Thioredoxin offers a binder no deep pocket at its active site. The surface is made largely of loops, where an exposed tryptophan and a few other nonpolar side chains lie among open backbone groups and charged residues. The chemical problem is to replace the water on this mixed surface with something that fits it better.

The target was a fungal thioredoxin: MPVKAITSFEEFQKIINSGKPVVIDFWATWCGPCRVISPIFEKFSALEQYAGVEFYKVDVDEQPEIAQEVAVRAMPTFTLFKDGAKIKDLVGADPRGLEALVTSAAAL

The starting design was a helical minibinder of 75 residues: SQRELLRRLQEAIYEWSSGDDEEVYRRLDEILGRRISPRFREAAERLRRIFEERPVGGIGRALEELERIIEEEEQ

A model of the two together, with the target as the first chain:
């Protein structure tokens, strides 16, 4: 399933409270490492083993209120949410760490 | 020049990752230590504050503002 952009704070609140595990890619156009890791995140989103996980992305420049609420301090950041709560995050372009994060999400 | 200074800052930000922001601060210090227009200085100071206070939202707009100031001053 393709990674969908979150385009409002209200949408963000609904998504993280959906009852499913949600992983969000916080990215920006000025972030070189984001451009390298985001395709890998897209690849995971299409894998059948992760079908129970919802995958989203947030452009931190377009959605600064979301980035502030989540307290994104460095780029890229991937955050796992469940039932409105931040469970875990990964900071930095780390493909193995990202795989581990998504696998953790699938176990929820 | 302001354009060359901005280009070096943009390169540092493009390569920036968590735990490696020394080059970004170095380029900001270089800009703020030069003879630059008051508008460019104010915008660079705003960008520096974004990096110090962190949220990362706003970096893109601050970079666009620096570019726009250069363009307006060159017109």
């Amino acid at each position: 399933m393709p990674v969908k952009a979150i385009t409002s704070f209200e949408e963000f609140q609904k998504i993280i409270n959906s009852g499913k595990p949600v992983v969000i890619d916080f990215w920006a156009t000025w972030c070189g490492p984001c451009r390298v890791i985001s395709p890998i995140f897209e690849k995971f989103s299409a894998l059948e083993q992760y079908a129970g996980v919802e995958f989203y992305k947030v452009d931190v420049d377009e959605q600064p209120e979301i980035a502030q609420e989540v307290a994104v301090r460095a780029m890229p950041t991937f955050t796992l949410f469940k039932d409105g709560a931040k469970i875990k995050d990964l900071v930095g372009a780390d493909p193995r760490g990202l795989e581990a994060l998504v696998t953790s999400a699938a176990a929820l | 020049s302001q354009r060359e200074l901005l280009r070096r800052l943009q390169e540092a930000i493009y390569e920036w990752s968590s735990g490696d922001d020394e080059e970004v601060y170095r380029r900001l210090d270089e800009i703020l230590g030069r003879r630059i227009s008051p508008r460019f200085r104010e915008a660079a100071e705003r960008l520096r504050r974004i990096f110090e206070e962190r949220p990362v939202g706003g970096i893109g707009r601050a970079l666009e503002e620096l570019e726009r100031i250069i363009e307006e001053e060159e017109q």

All structures here were predicted, and each effect came from comparing computed interfaces rather than from measurement. Every trial changed the best design so far, the parent, and was judged against it.

At the start, the binder's Ile13, Trp16, Val56 and Ile59 surrounded target Trp30, while binder Tyr14 lay against target Gly32 and Arg35. The backbone at the beginning of the binder's fourth helix hydrogen-bonded to target Asp61.

## Trial 1: Tyr14Phe

Tyr14Phe was predicted to leave binding as it was. In the binder's first helix, either ring rested on target Gly32 and Arg35, and the main-chain hydrogen bond to Gly32 survived. Binder Val56 also gained a main-chain bond to target Val72, without evident benefit. The hydroxyl seemed dispensable, and the parent kept its tyrosine.

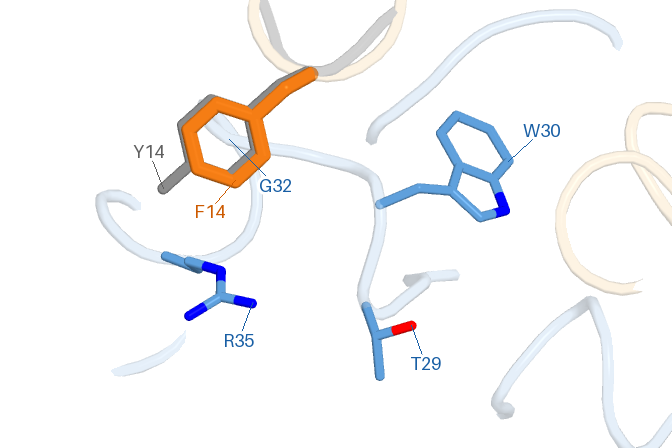
Tyr14Phe, with the old side chain in gray, the new one in orange and target Thr29, Trp30, Gly32 and Arg35 in blue. Each close-up shows one of several predicted models, with close polar atoms joined by dashes; the text counts only contacts that most of the models share.

## Trial 2: Pro55Asp/Gly57Ala/Gly60Arg

In the models, Pro55Asp/Gly57Ala/Gly60Arg appeared to boost binding. In the binder's fourth helix, Ala57 settled against target Pro64, which glycine had only grazed, and Arg60 made a salt bridge to target Asp61 in place of a backbone hydrogen bond. Binder loop position 55 went from marginal contact to none that lasted, and hydrogen bonds from binder Arg54 and Gly58 disappeared. No single change could take the credit, and all three were carried forward.

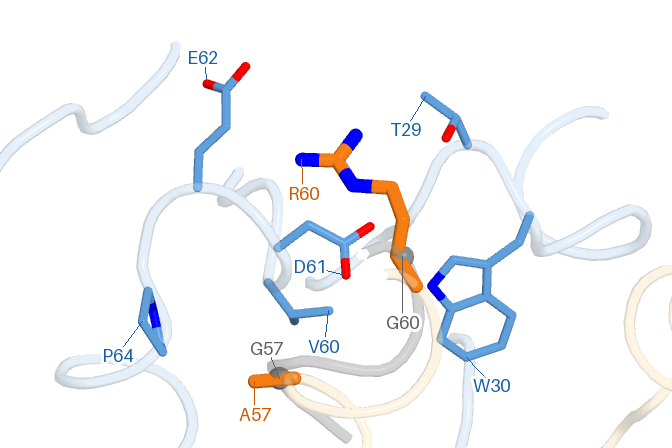
Gly60Arg and Gly57Ala beside target Trp30, Val60, Asp61 and Pro64.

## Trial 3: Arg54Asp

Compared with the parent, Arg54Asp produced looser predicted binding. The binder's loop arginine had lain against target Arg73, and aspartate kept that contact while adding a salt bridge. The contacts therefore did not explain the loss, though an exposed ion pair may not repay the cost of shedding water. Arginine stayed.

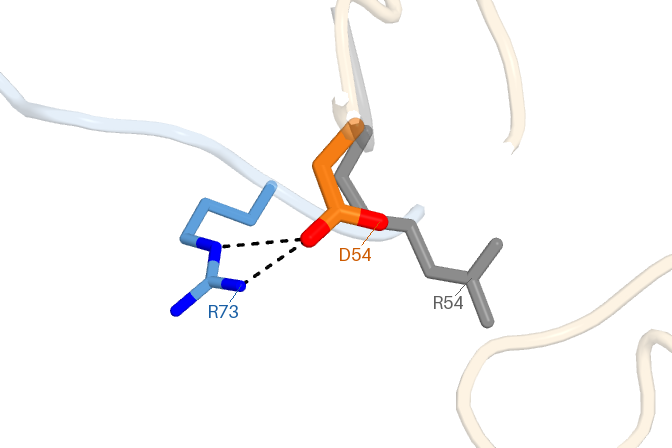
Arg54Asp next to target Arg73.

## Trial 4: Arg60Gly

When Arg60Gly was applied, the modelled binding strengthened. The salt bridge to target Asp61 vanished, and glycine merely brushed that residue and target Trp30. Perhaps a long side chain cost more to accommodate here than its charge returned. This reversion became the parent, and it placed the gain of trial 2 with Pro55Asp, Gly57Ala or both.

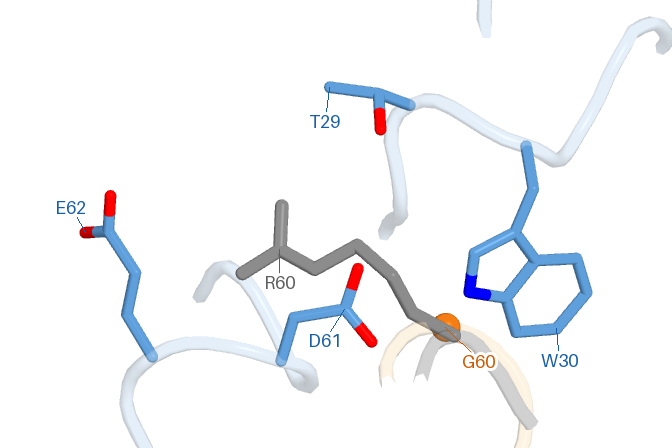
Arg60Gly near target Thr29, Trp30, Asp61 and Glu62.

## Trial 5: Trp16Val/Arg54Tyr

For Trp16Val/Arg54Tyr, the direction of predicted binding was steeply downward. In the parent's loops, Trp16 had touched target Trp30 and Ala74, and Arg54 had touched target Arg73. The variant could not be placed reliably on the target and was dropped. Losing the broad indole was a plausible cause, but the tyrosine could also have contributed.

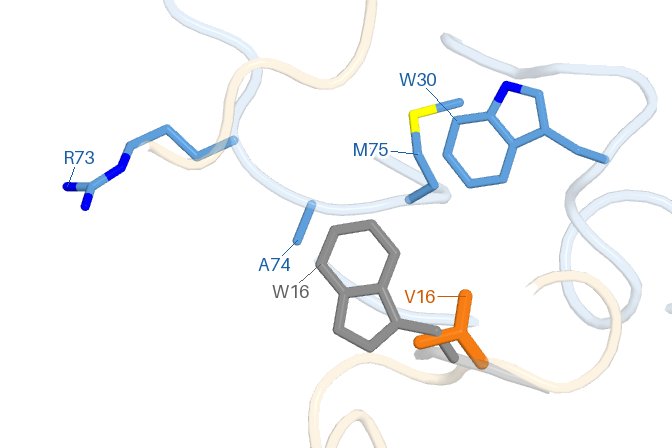
Trp16Val among target Trp30, Arg73, Ala74 and Met75.

## Trial 6: Tyr14Gln/Glu53Gln/Arg54Glu

Tyr14Gln/Glu53Gln/Arg54Glu yielded a binder predicted to grip far less firmly than the parent. Binder Gln14 kept the contact and main-chain bond with target Gly32 but lost the ring's contacts with target Trp30 and Cys31. Binder Val56 also left that tryptophan. In the binder's third helix, position 53 gave up a faint contact with target Arg73, to which binder Glu54 now made a salt bridge. Lost packing may have outweighed the ion pair, although the changes were not separated. None was kept.

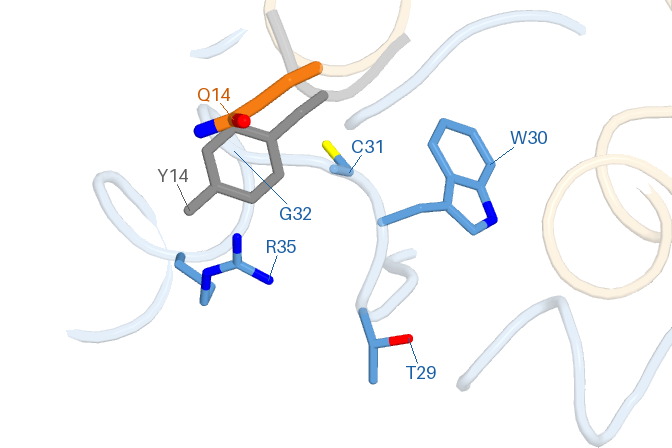
Tyr14Gln beside target Trp30, Cys31, Gly32 and Arg35.

## Trial 7: Ile59Tyr

Ile59Tyr was predicted to weaken binding greatly. Both side chains reached from the binder's fourth helix to target Trp30, but with tyrosine present, binder Val56 lost touch with target Val60. That alone hardly explained so large a drop; the rigid ring may have fitted poorly in a space suited to isoleucine. The parent stood.

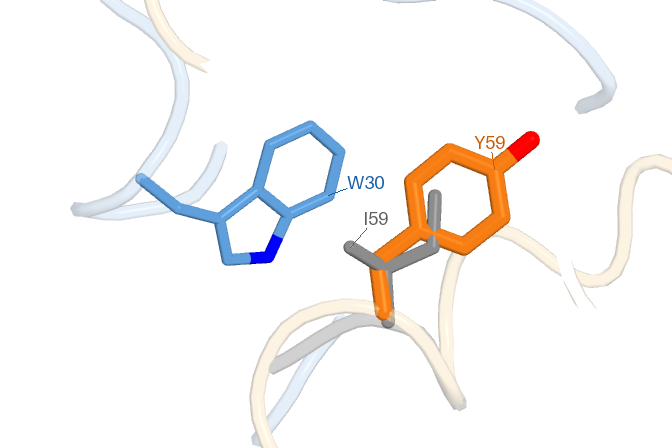
Ile59Tyr against target Trp30.

## Trial 8: Ser18Pro

By the calculations, Ser18Pro appeared to improve binding. Serine in this binder loop had only skimmed target Met75, Val91 and Gly92, whereas proline sat against all three and target Ala74. Its nonpolar ring probably suited this patch better than a hydroxyl, and it may also have stiffened the loop. The change was carried forward, even though binder Val56 lost its contact with target Val60 here too.

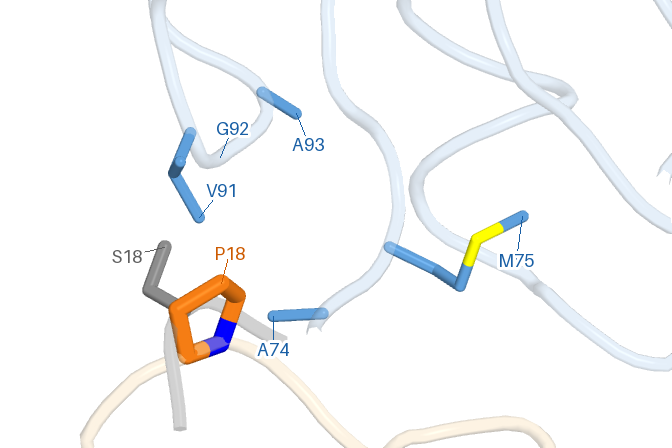
Ser18Pro with target Ala74, Met75, Val91 and Gly92.

## Trial 9: Trp16Val/Val56Leu/Ile59Lys

Relative to the parent, Trp16Val/Val56Leu/Ile59Lys produced much looser computed binding. All three original residues had touched target Trp30, and binder Val56 had also lain along target Val72 through Met75. No trustworthy pose emerged, so the new contacts were unknown. Shrinking one side chain, enlarging another and charging the third probably disrupted the nonpolar cluster, and the variant was set aside.

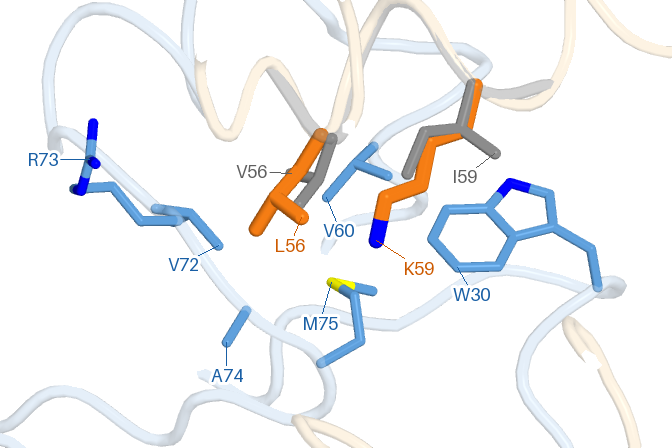
Val56Leu and Ile59Lys, overlaid on the parent's pose, with target Trp30, Val60 and Val72 through Met75.

## Trial 10: Gly60Arg

When Gly60Arg was applied alone, predicted binding weakened. Binder Gly60 had made only glancing contact with target Trp30 and Asp61. Arginine leaned on the aspartate, this time without a salt bridge, and binder Val56 lost target Ala74. The result agreed with trial 4, and glycine remained.

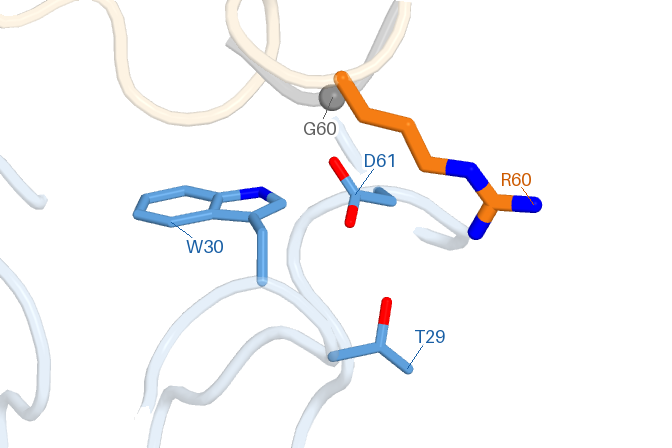
Gly60Arg near target Thr29, Trp30 and Asp61.

## Trial 11: Gly60His

With Gly60His, computed binding went sharply downward. Where glycine had sat lightly beside target Trp30 and Asp61, histidine left the binder without a dependable pose. Since both a flexible chain and a ring fared worse than glycine, this position probably had little room for bulk. The parent was retained.

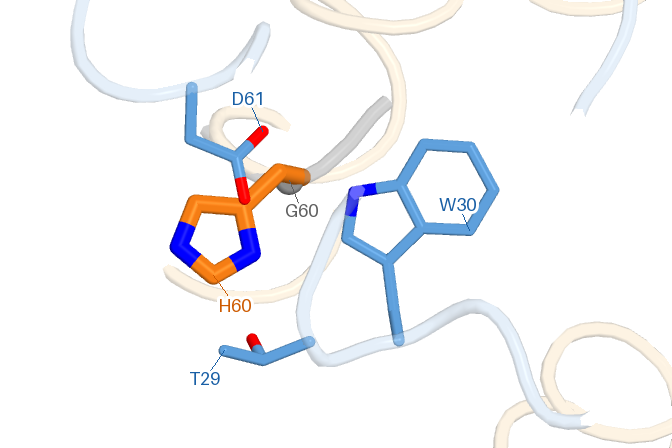
Gly60His, overlaid on the parent's pose, near target Thr29, Trp30 and Asp61.

## Trial 12: Ser17Glu/Ala57Gly

Ser17Glu/Ala57Gly yielded a binder predicted to grip more firmly than the parent. In the binder loop, Ser17 had made no lasting contact, whereas glutamate reached target Pro33, presumably through its methylene groups, with no salt bridge seen. Binder Gly57 largely released target Pro64, while binder Val56 regained target Val60 and lost target Ala74. Either change could have supplied the gain, and both entered the parent.

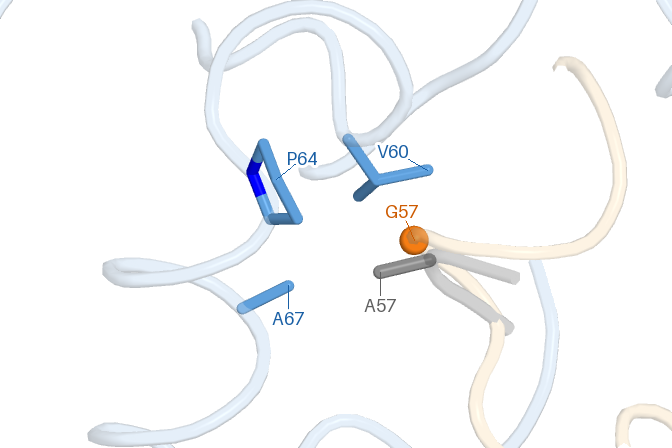
Ala57Gly beside target Val60, Pro64 and Ala67.

## Trial 13: Tyr14Ile/Pro18Val

Tyr14Ile/Pro18Val was predicted to weaken binding severely. Binder Ile14 preserved the main-chain bond to target Gly32 but none of the ring's packing against target Trp30, Cys31, Gly32 and Arg35. Binder Val18 held target Ala74 and Val91 but lost Met75 and Gly92. Elsewhere, binder Trp16 gained target Met75, and binder Val56 exchanged target Trp30 for Ala74. The branched side chains apparently covered these surfaces less well than the rings, though their shares of the loss were unknown. Neither was kept.

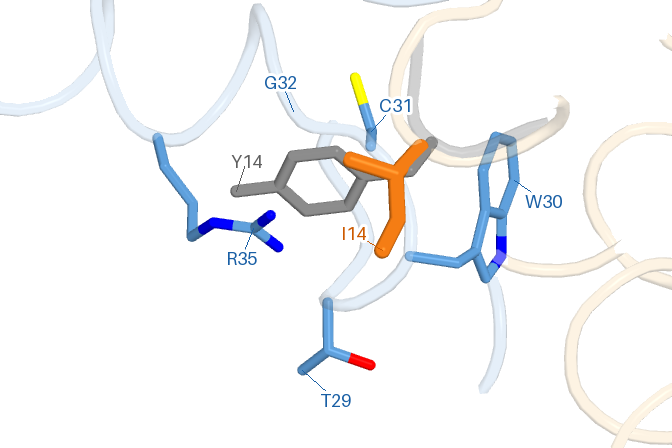
Tyr14Ile with target Trp30, Cys31, Gly32 and Arg35.

## Trial 14: Ile13Tyr

In the models, Ile13Tyr appeared to compromise binding badly. Isoleucine in the binder's first helix had rested on target Trp30, and the variant had no reliable placement. As at binder position 59, tyrosine may have been too large or the wrong shape to sit beside the indole. Isoleucine stayed.

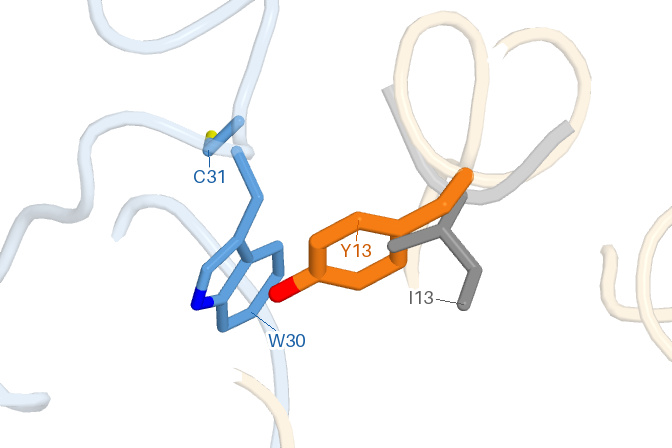
Ile13Tyr, overlaid on the parent's pose, beside target Trp30 and Cys31.

## Trial 15: Val56Pro

Against the parent, Val56Pro produced far looser predicted binding. At the start of the binder's fourth helix, proline still touched target Trp30, Val72, Arg73 and Met75 but missed target Val60. Binder Glu53 lost a backbone hydrogen bond to target Arg73, while binder Asp55 gained a hydrogen bond to target Gln68. These shifts were modest for such a drop, so proline's constrained backbone or missing amide hydrogen may have mattered. Valine was kept.

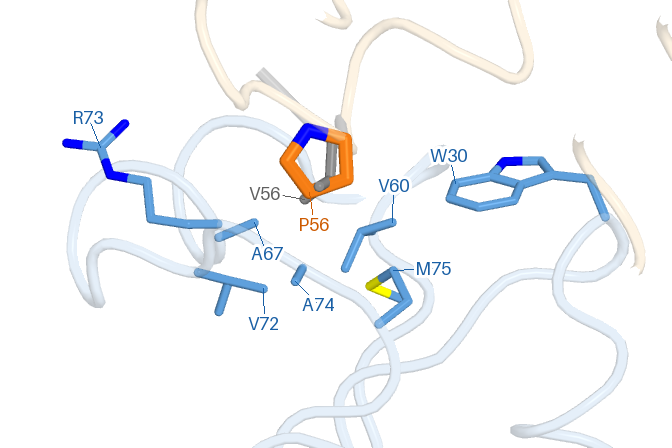
Val56Pro among target Trp30, Val60, Val72, Arg73 and Met75.

## Trial 16: Tyr14Phe

When Tyr14Phe was applied to this parent, computed binding persisted essentially unchanged. Phenylalanine lost the contact with target Trp30 but kept target Cys31, Gly32 and Arg35, along with the main-chain bond. As in trial 1, the ring seemed to suffice without its hydroxyl, and the parent stood.

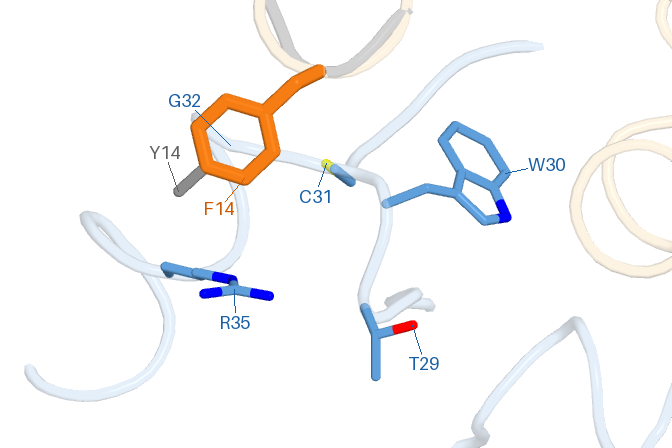
Tyr14Phe beside target Trp30, Cys31, Gly32 and Arg35.

## The final design

The best design was the one made in trial 12: SQRELLRRLQEAIYEWEPGDDEEVYRRLDEILGRRISPRFREAAERLRRIFEERDVGGIGRALEELERIIEEEEQ

It differed from the start by Ser17Glu/Ser18Pro/Pro55Asp. Its predicted binding was far better, and its interface was modelled with confidence.

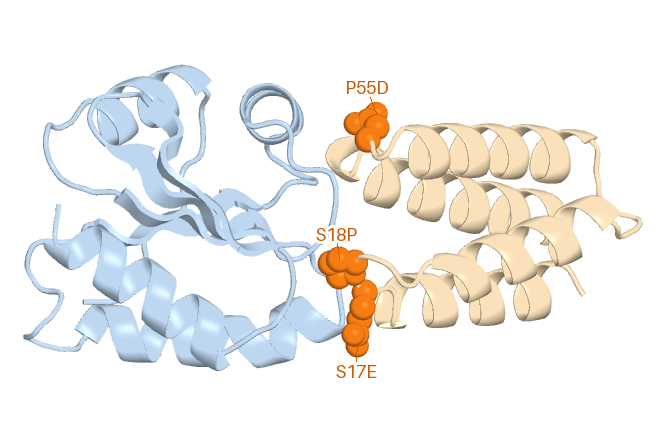
The final complex, with the target in pale blue, the binder in pale orange and the side chains that differ from the start as orange spheres.

## What this target wants

The predictions favored a close nonpolar collar around target Trp30, formed in the final binder by Ile13, Tyr14, Trp16, Val56, Ile59 and Leu63. Binder positions 13 and 59 preferred isoleucine to tyrosine, and position 56 preferred valine to proline. Position 14 accepted either tyrosine or phenylalanine, with its backbone bonded to target Gly32. Removing the aromatic ring there or at binder Trp16 fared badly, though this was tested only alongside other changes.

Beyond that collar, the predictions favored proline at binder position 18, against target Ala74, Met75, Val91 and Gly92, and glycine at binder position 60, beside target Asp61. Binder Glu17 and Asp55 arrived in favorable combinations but were never isolated. The things to avoid were bulk at binder position 60, an acid in place of binder Arg54, and reliance on salt bridges to target Asp61 or Arg73, neither of which improved predicted binding when tested alone.